The target is a bacterial bis(5'-nucleosyl)-tetraphosphatase (symmetrical).

Target sequence: MIPEERAHLVDLVAGRVPKKRLKHMLRVETLAVRLARFWGVSEEKASVASLLHDIVRDEPESTLLELVKDTDDPLAREMAETSAPVVLHAPVGALIARRDFGVDDPEILRAIALHTTGASHMDRLAMIVFLADYCESGRHFAGVEEVRSLLFSSLETAMLRALAQTLSYLRQHSRPMDRHTVDAAAAFACLAAEDSQRLRQA

Starting minibinder: MTKEEQEKIKEKFVSKNLAPLELVAEQAEKTGNEELPLELLKLAYEISLFATEYYLKNMDKDFVEEVKKELEKGFEEILKEFLEKR

Co-folded model of the target and the binder:
């Protein structure tokens, strides 16, 4: 993406979110682009997905519910019925990225849609955006350094640890676990094991 | 639900959730790297417990505890074999 196109996108996003949210999204973009470069994924797609991932994060819950009510997207509809409202901004954000920002790339849209819960099937771009959101330089929660230490060694192992930390947090705070996160963690337990078998020349 | 149906569910669920641990242990034998595989074994076991809590939440408490005990036993056996092959 040329600098003028990026600057325009940032200006559009700045008009839609609080300044603090934009700063978070910029930190996510910085890490996501670095991971994309390292792992051989499109830096442009990582930039766009990161700059849009939280586009509806600060919208009222009622607005998010109305947007998914009218969609035929299966993930968004299921999450509206079964998941905590706080994760709903991810699939709604993908809907808005498509509707209001002209994003039609399914990889970008899926990376946005999955950035809160994960999924049992995630491509590298989706993993990168999830992990960049989890690990960006402004995050200081307990356990974040354990995930950061894995980002340039194994995306799958980093995902497994982040998902395990998320599930542990939900249990510790007596909050309901999300089916997509449980299924993602189970899938990444297998994928991380398989990745370890194949990482002989890392 | 019958005893036979419960036993079938338990066997399938336990087998599915121990499979990642068996894979990690197999990979560790081939590479000789022990620190990362031990961490992966522990994480996979923890995930199996979360999956039990989520998917079996509406089952009888004694059944859920039996599943957890079989997962723990399987983990301990895999871990023991992993450590003995050093």

All structures and binding effects here are computed, and it would take experiments to confirm them.

The first mutant is Q27R/I47M/F50L. On the binder's first helix, Q27 rests against target Q197. On its second, I47 meets target L160, A164, A185 and A186, and F50 lies among L167, S168, R171 and M177. (Residues numbered 150 and above are always the target's.) Should Q27R/I47M/F50L be avoided?

Prediction: Yes, binding drops sharply. R27 only grazes the target, M47 loses L160 and A186, and L50 loses S168 and M177. Thinner hydrophobic packing is a likely cause, but the blame cannot be assigned to any one change.

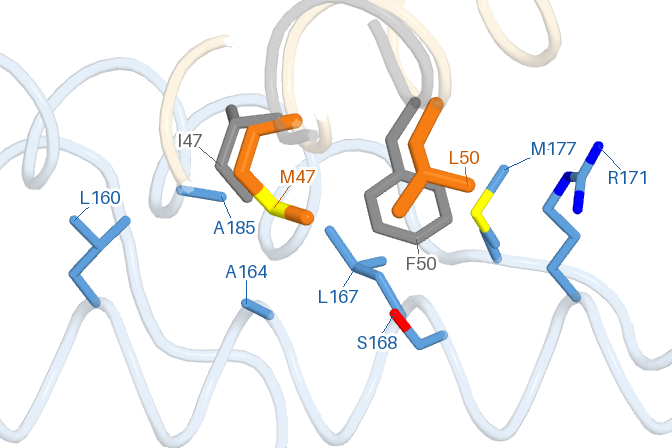
F50L and I47M near target L160, A164, L167, R171 and M177, with old side chains in gray, new ones in orange and target residues in blue. Each close-up shows one of several predicted models, with close polar atoms joined by dashes; the text follows the consensus of the predictions, so the two can differ.

Binder A51, on the second helix, just brushes target V182. What does A51E do to the strength of the complex?

Prediction: It weakens it greatly. The mutant has no reliable modelled position on the target, so its contacts cannot be read. A longer, charged side chain probably fits poorly beside valine, where it would shed water without gaining a partner.

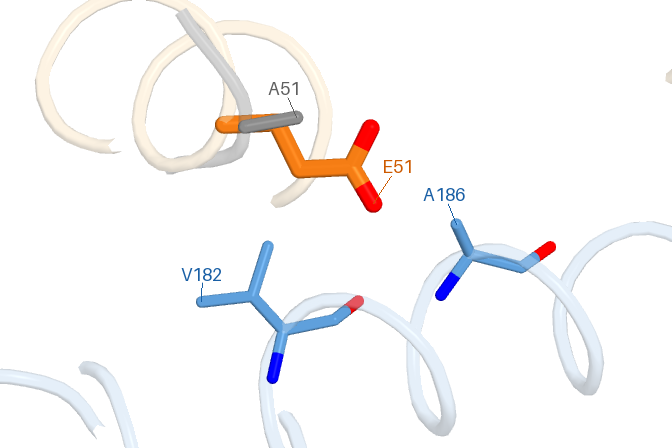
A51E beside target V182 and A186, with the mutant laid onto the earlier design's pose.

Binder Q27 touches target Q197, L40 sits against A192, and E53 forms a salt bridge with R171. May I ask whether Q27V/L40K/E53A is bad news for binding?

Prediction: Yes, very bad news. V27 contacts A193 and Q197, and K40 adds hydrogen bonds to S196 and the backbone of A192, but A53 leaves the interface. The lost salt bridge may outweigh those additions, although the three changes are not separated here.

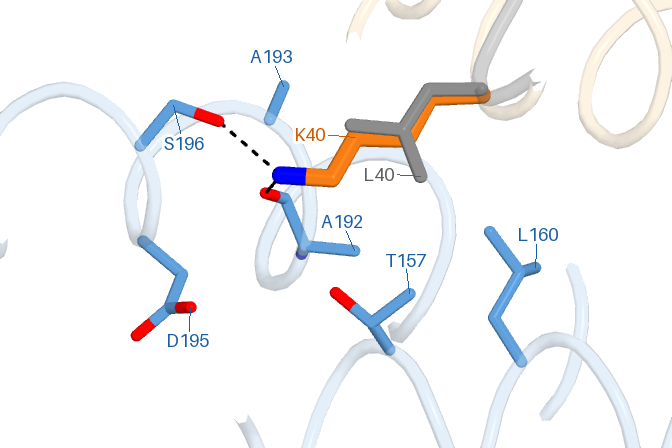
L40K among target T157, L160, A192 and S196.

Return to binder F50, whose ring lies against target L167, S168, R171 and M177. Does F50D weaken or strengthen the association?

Prediction: It weakens it. D50 still touches L167 and M177 and forms a salt bridge with R171, but binder E53 loses its own bridge to that arginine. The mutant seems to trade one ion pair for another while giving up a broad nonpolar surface.

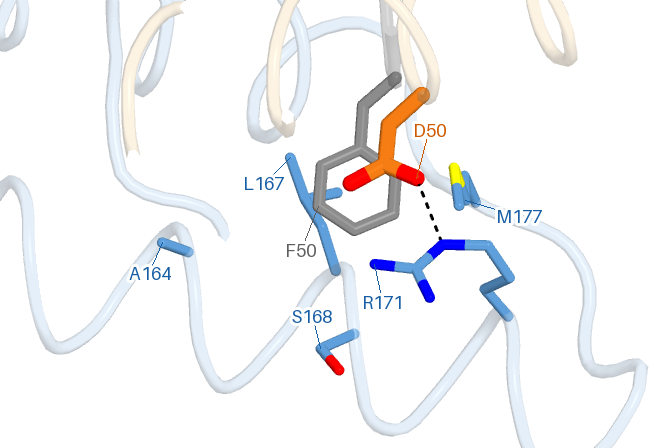
F50D near target L167, S168, R171 and M177.

Binder I47 sits midway along the second helix, against target L160, A164, A185 and A186. Does binding survive I47V intact?

Prediction: Yes, and it improves. V47 keeps A185 and A186, and binder E53 now also touches M177. The shorter contact list does not explain the gain; perhaps removing one carbon lets the helix settle more comfortably against this alanine-rich surface. I47V is carried forward, and this mutant becomes the best design so far.

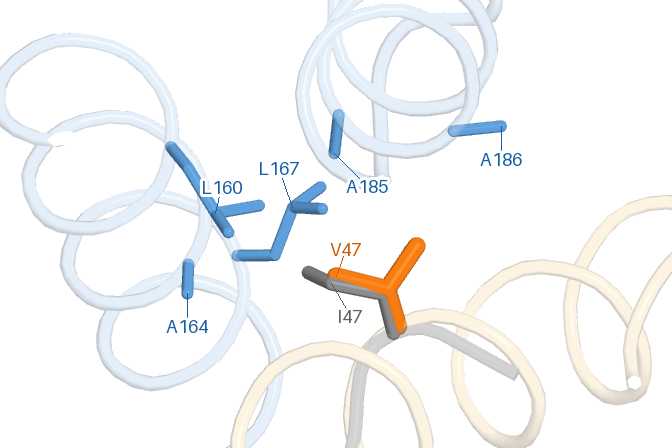
I47V among target L160, A164, A185 and A186.

Binder P20 rests on target A189 and C190, F50 occupies its site by L167 and R171, and Y54 lies against M177, R179 and V182. Is the best design so far improved by P20G/F50Y/Y54W?

Prediction: It appears not; binding worsens severely. Y50 and W54 keep their predecessors' partners, and W54 adds a hydrogen bond to the backbone of M177. On the first helix, however, G20 makes no lasting contact, L23 loses E194 and Q27 loses Q197. Flexible glycine may loosen that helix, though the larger aromatics could also contribute.

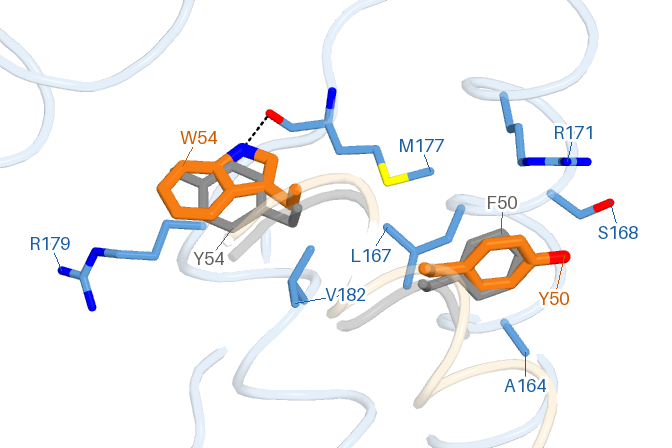
F50Y and Y54W near target L167, R171, M177, R179 and V182.

In the best design so far, binder E53 pairs with target R171 and touches M177. Should E53M be avoided?

Prediction: Yes, binding falls steeply, and the mutant cannot be placed on the target with confidence. Methionine is of similar length to glutamate but has no charge to offer R171. Because this change stands alone, it suggests that the salt bridge matters, and it fits the earlier loss in the mutant containing E53A.

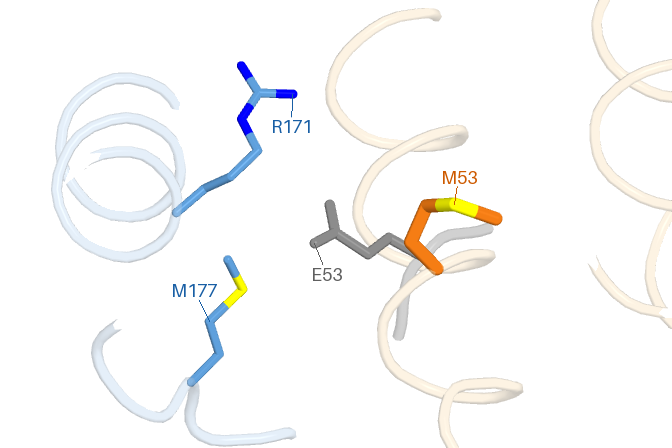
E53M beside target R171 and M177.

Binder E39, earlier on the second helix, also forms a salt bridge, with target R161. What does E39S do to the strength of the complex?

Prediction: Nothing notable. S39 makes only glancing contact with R161, and binder E53 slips away from M177. Salt bridges evidently differ in value: this one may be exposed enough for water to replace it at little cost. The change is not kept.

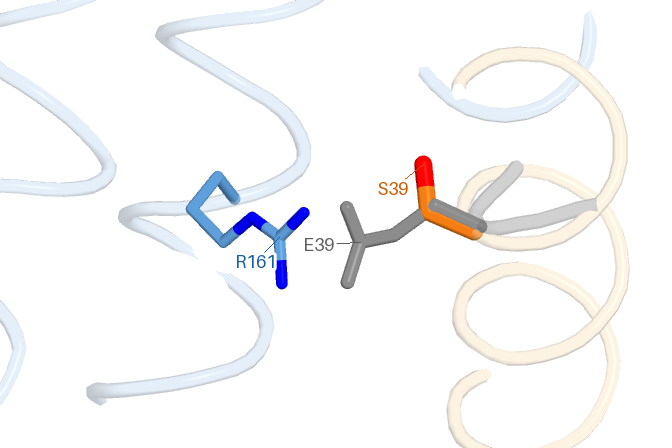
E39S beside target R161.

Binder L23 lies against target A193 and E194, E34 has no regular partner on the target, and E53 engages R171 and M177. Would you say L23M/E34M/E53K is bad news for binding?

Prediction: Yes, seriously so, and no dependable binding arrangement emerges. K53 would bring a positive charge to R171 in place of a negative one. That is a plausible cause given E53M, but the effects of the two methionines remain unknown.

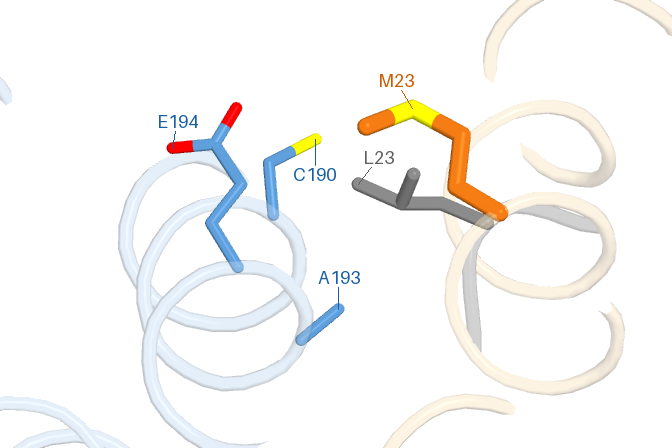
L23M near target C190, A193 and E194, with the mutant laid onto the earlier design's pose.

Binder L23 meets target A193 and E194, A51 lightly contacts V182, and Y54 covers M177, R179 and V182. Does L23W/A51K/Y54W weaken or strengthen the association?

Prediction: It weakens it drastically, again leaving the binder's placement uncertain. All three side chains grow, so crowding is possible. K51 also echoes E51 by putting a long, charged group beside V182, though it may not be solely responsible.

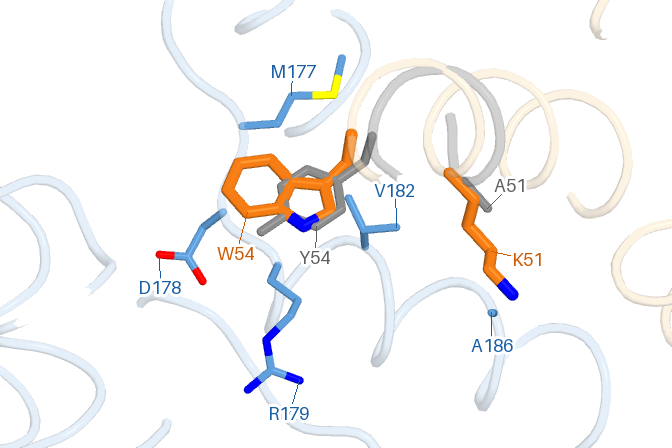
Y54W and A51K near target M177, R179, V182 and A186.

On the binder's first helix, P20 touches target A189 and C190, and T31 touches R200. On the second, Y55 leans on V182 and hydrogen-bonds to D183. Does binding survive P20Y/T31Q/Y55W intact?

Prediction: No, it weakens substantially. Y20 hydrogen-bonds to the backbone of A186 and Q31 to S196, but W55 exchanges its old partners for R179, and binder L23 and V24 both lose A193. The bulkier residues may push the binder out of its close fit, a loss the new hydrogen bonds apparently cannot repay.

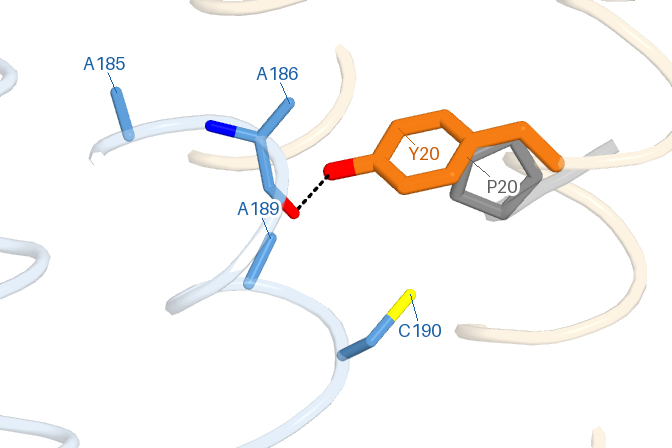
P20Y near target A186, A189 and C190, with the old binder laid onto the new pose.

Now take F50L by itself, replacing the binder ring that spans target L167, S168, R171 and M177. Is the binder improved by F50L?

Prediction: It appears not; binding worsens. L50 reaches only L167 and R171, binder V47 loses A186, and binder K68 comes near the like-charged R171. Being hydrophobic seems insufficient here, presumably because leucine cannot cover as much of the site as a flat ring does.

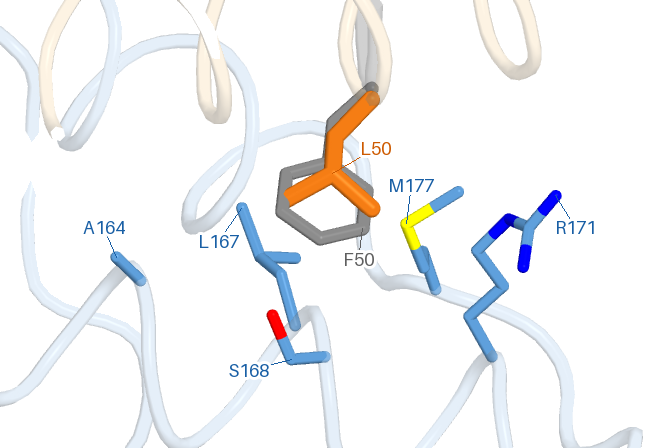
F50L near target L167, S168, R171 and M177.

Binder L21 and K42 make no consistent contact with the target, while F50 fills the site between L167 and M177. Should L21I/K42G/F50D be avoided?

Prediction: Yes, binding drops. I21 and G42 stay out of the interface, and D50 again pairs with R171 while E53 loses that bridge. The resemblance to F50D alone suggests that losing the ring accounts for most of the decline.

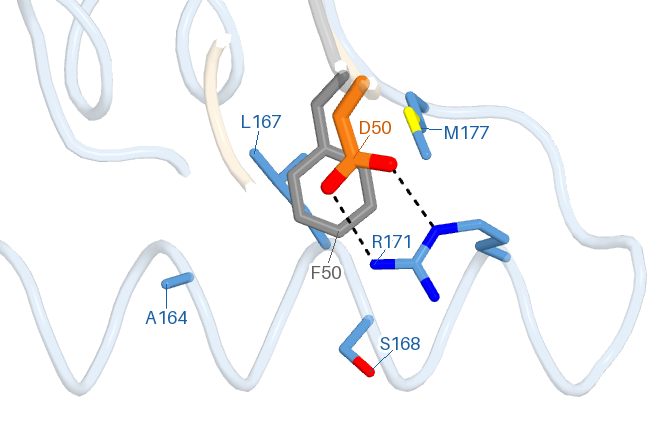
F50D beside target L167, R171 and M177.

Binder L43, on the second helix, presses against target L160 and R161. What does L43T do to the strength of the complex?

Prediction: Very little. T43 keeps L160 but lets go of R161, while binder Q27 loses Q197 and E53 loses M177. Threonine's methyl group may supply enough nonpolar contact for this position. The best design so far is unchanged.

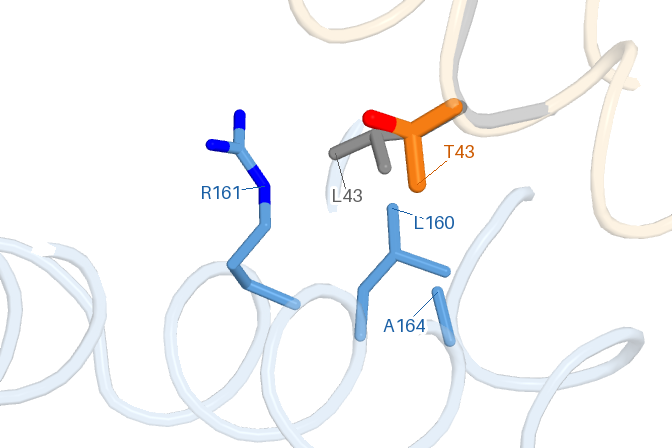
L43T near target L160, R161 and A164.

Binder V24, on the first helix, rests on target A193. Might I ask whether V24I is bad news for binding?

Prediction: No, neither good nor bad. I24 touches the same alanine, so the extra carbon seems to find room but nothing new to hold. Valine stays.

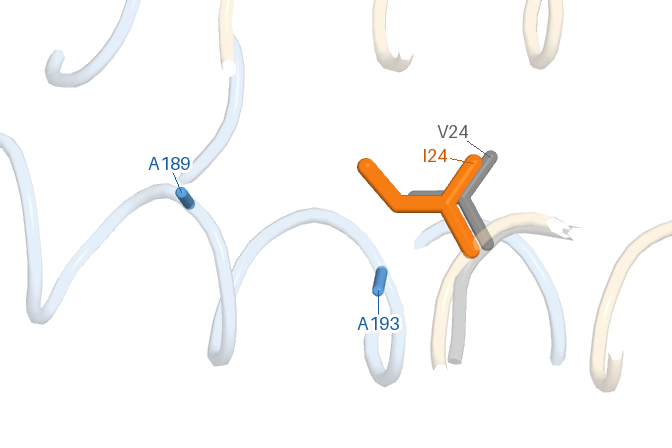
V24I beside target A189 and A193.

In the best design so far, binder Q27 touches and hydrogen-bonds to target Q197, L43 meets L160 and R161, and A51 skims V182. Does Q27N/L43T/A51V weaken or strengthen the association?

Prediction: It strengthens it. N27 hydrogen-bonds to S196 and the backbone of A193 while staying against Q197. T43 keeps L160 and hydrogen-bonds to R161, V51 lightly touches V182 and A186, and binder L36 gains L199.

The shorter amide may suit the polar groups near S196, and valine adds modest bulk at 51 without the charge of glutamate or lysine. L43T was neutral alone, which points toward the other changes or the combination, without singling out either N27 or V51. All three are carried forward into the new best design so far.

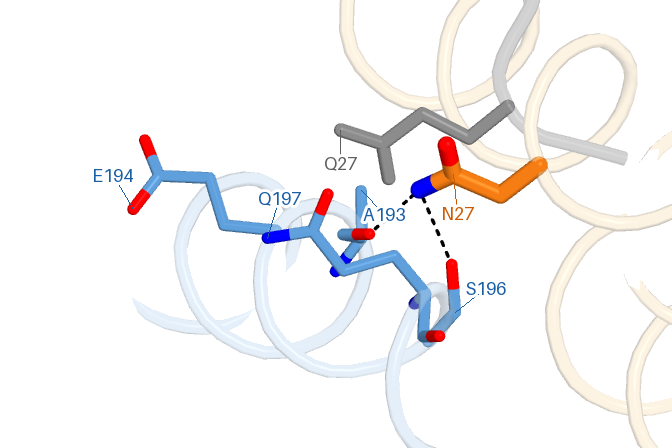
Q27N among target A193, E194, S196 and Q197.

In this design, binder L21 remains out of contact, L36 touches target L199, and E39 only grazes R161. Does binding survive L21M/L36F/E39S intact?

Prediction: Yes, intact, though no better. M21 finds no partner, F36 reaches T157 as well as L199, and S39 hydrogen-bonds to R161. These additions may be too peripheral to matter, and the changes are not kept.

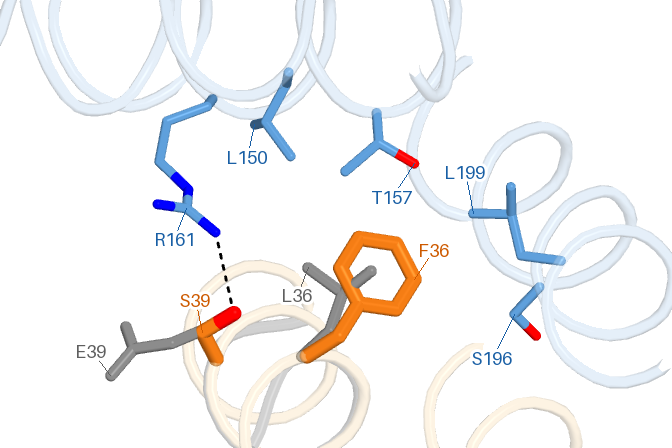
L36F and E39S near target T157, R161 and L199.

Binder L36 contacts target L199, whereas S48 on the second helix and E72 on the third have no settled contact with the target. Is the binder improved by L36F/S48A/E72R?

Prediction: It appears not; binding hardly changes. None of the new side chains holds a stable contact, even F36. Since the outcome is similar whether or not F36 touches the target, position 36 probably contributes little.

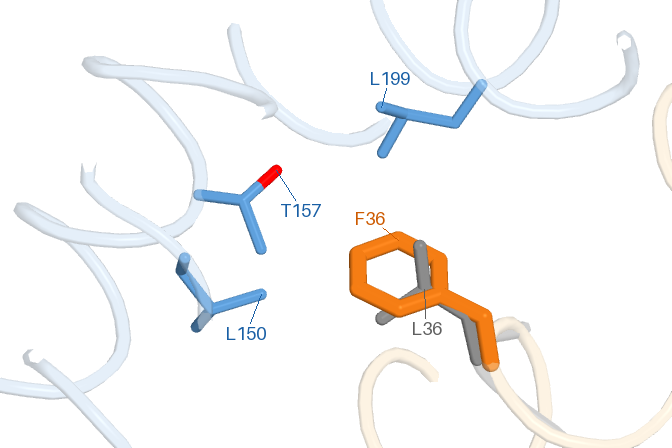
L36F near target L150, T157 and L199.

The best design overall is Q27N/L43T/I47V/A51V, which is predicted to bind better than the starting design and has a confidently modelled interface.

Final sequence: MTKEEQEKIKEKFVSKNLAPLELVAENAEKTGNEELPLELLKTAYEVSLFVTEYYLKNMDKDFVEEVKKELEKGFEEILKEFLEKR

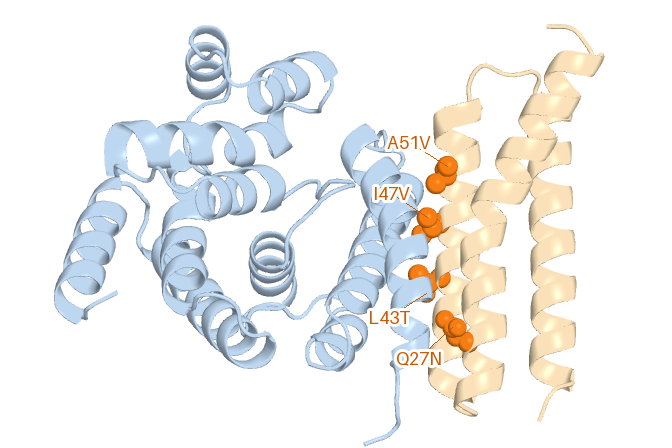
The whole final complex, with the target in pale blue, the binder in pale orange and the side chains that differ from the start as orange spheres.

So what does this target want from a binder? On the second helix, the predictions favor phenylalanine at 50, spanning target L167, S168, R171 and M177, and glutamate at 53 to pair with R171. They favor compact valine at 47, against A164 and A185, and a small, uncharged residue at 51. Y54 and Y55 complete the patch around V182 and D183; tryptophan at either appears only in combinations predicted to bind much worse.

On the first helix, the favored design keeps P20, L23 and V24 close against target A189, C190 and A193, with asparagine at 27 hydrogen-bonding near S196. Positions 36, 39 and 43 look more forgiving, and 24 accepts isoleucine.

The predictions argue against removing the ring at 50 or the negative charge at 53, against placing a long, charged side chain at 51, and against enlarging several interface residues at once. Extra hydrogen bonds do not appear to make up for losing the close fit or the E53 salt bridge.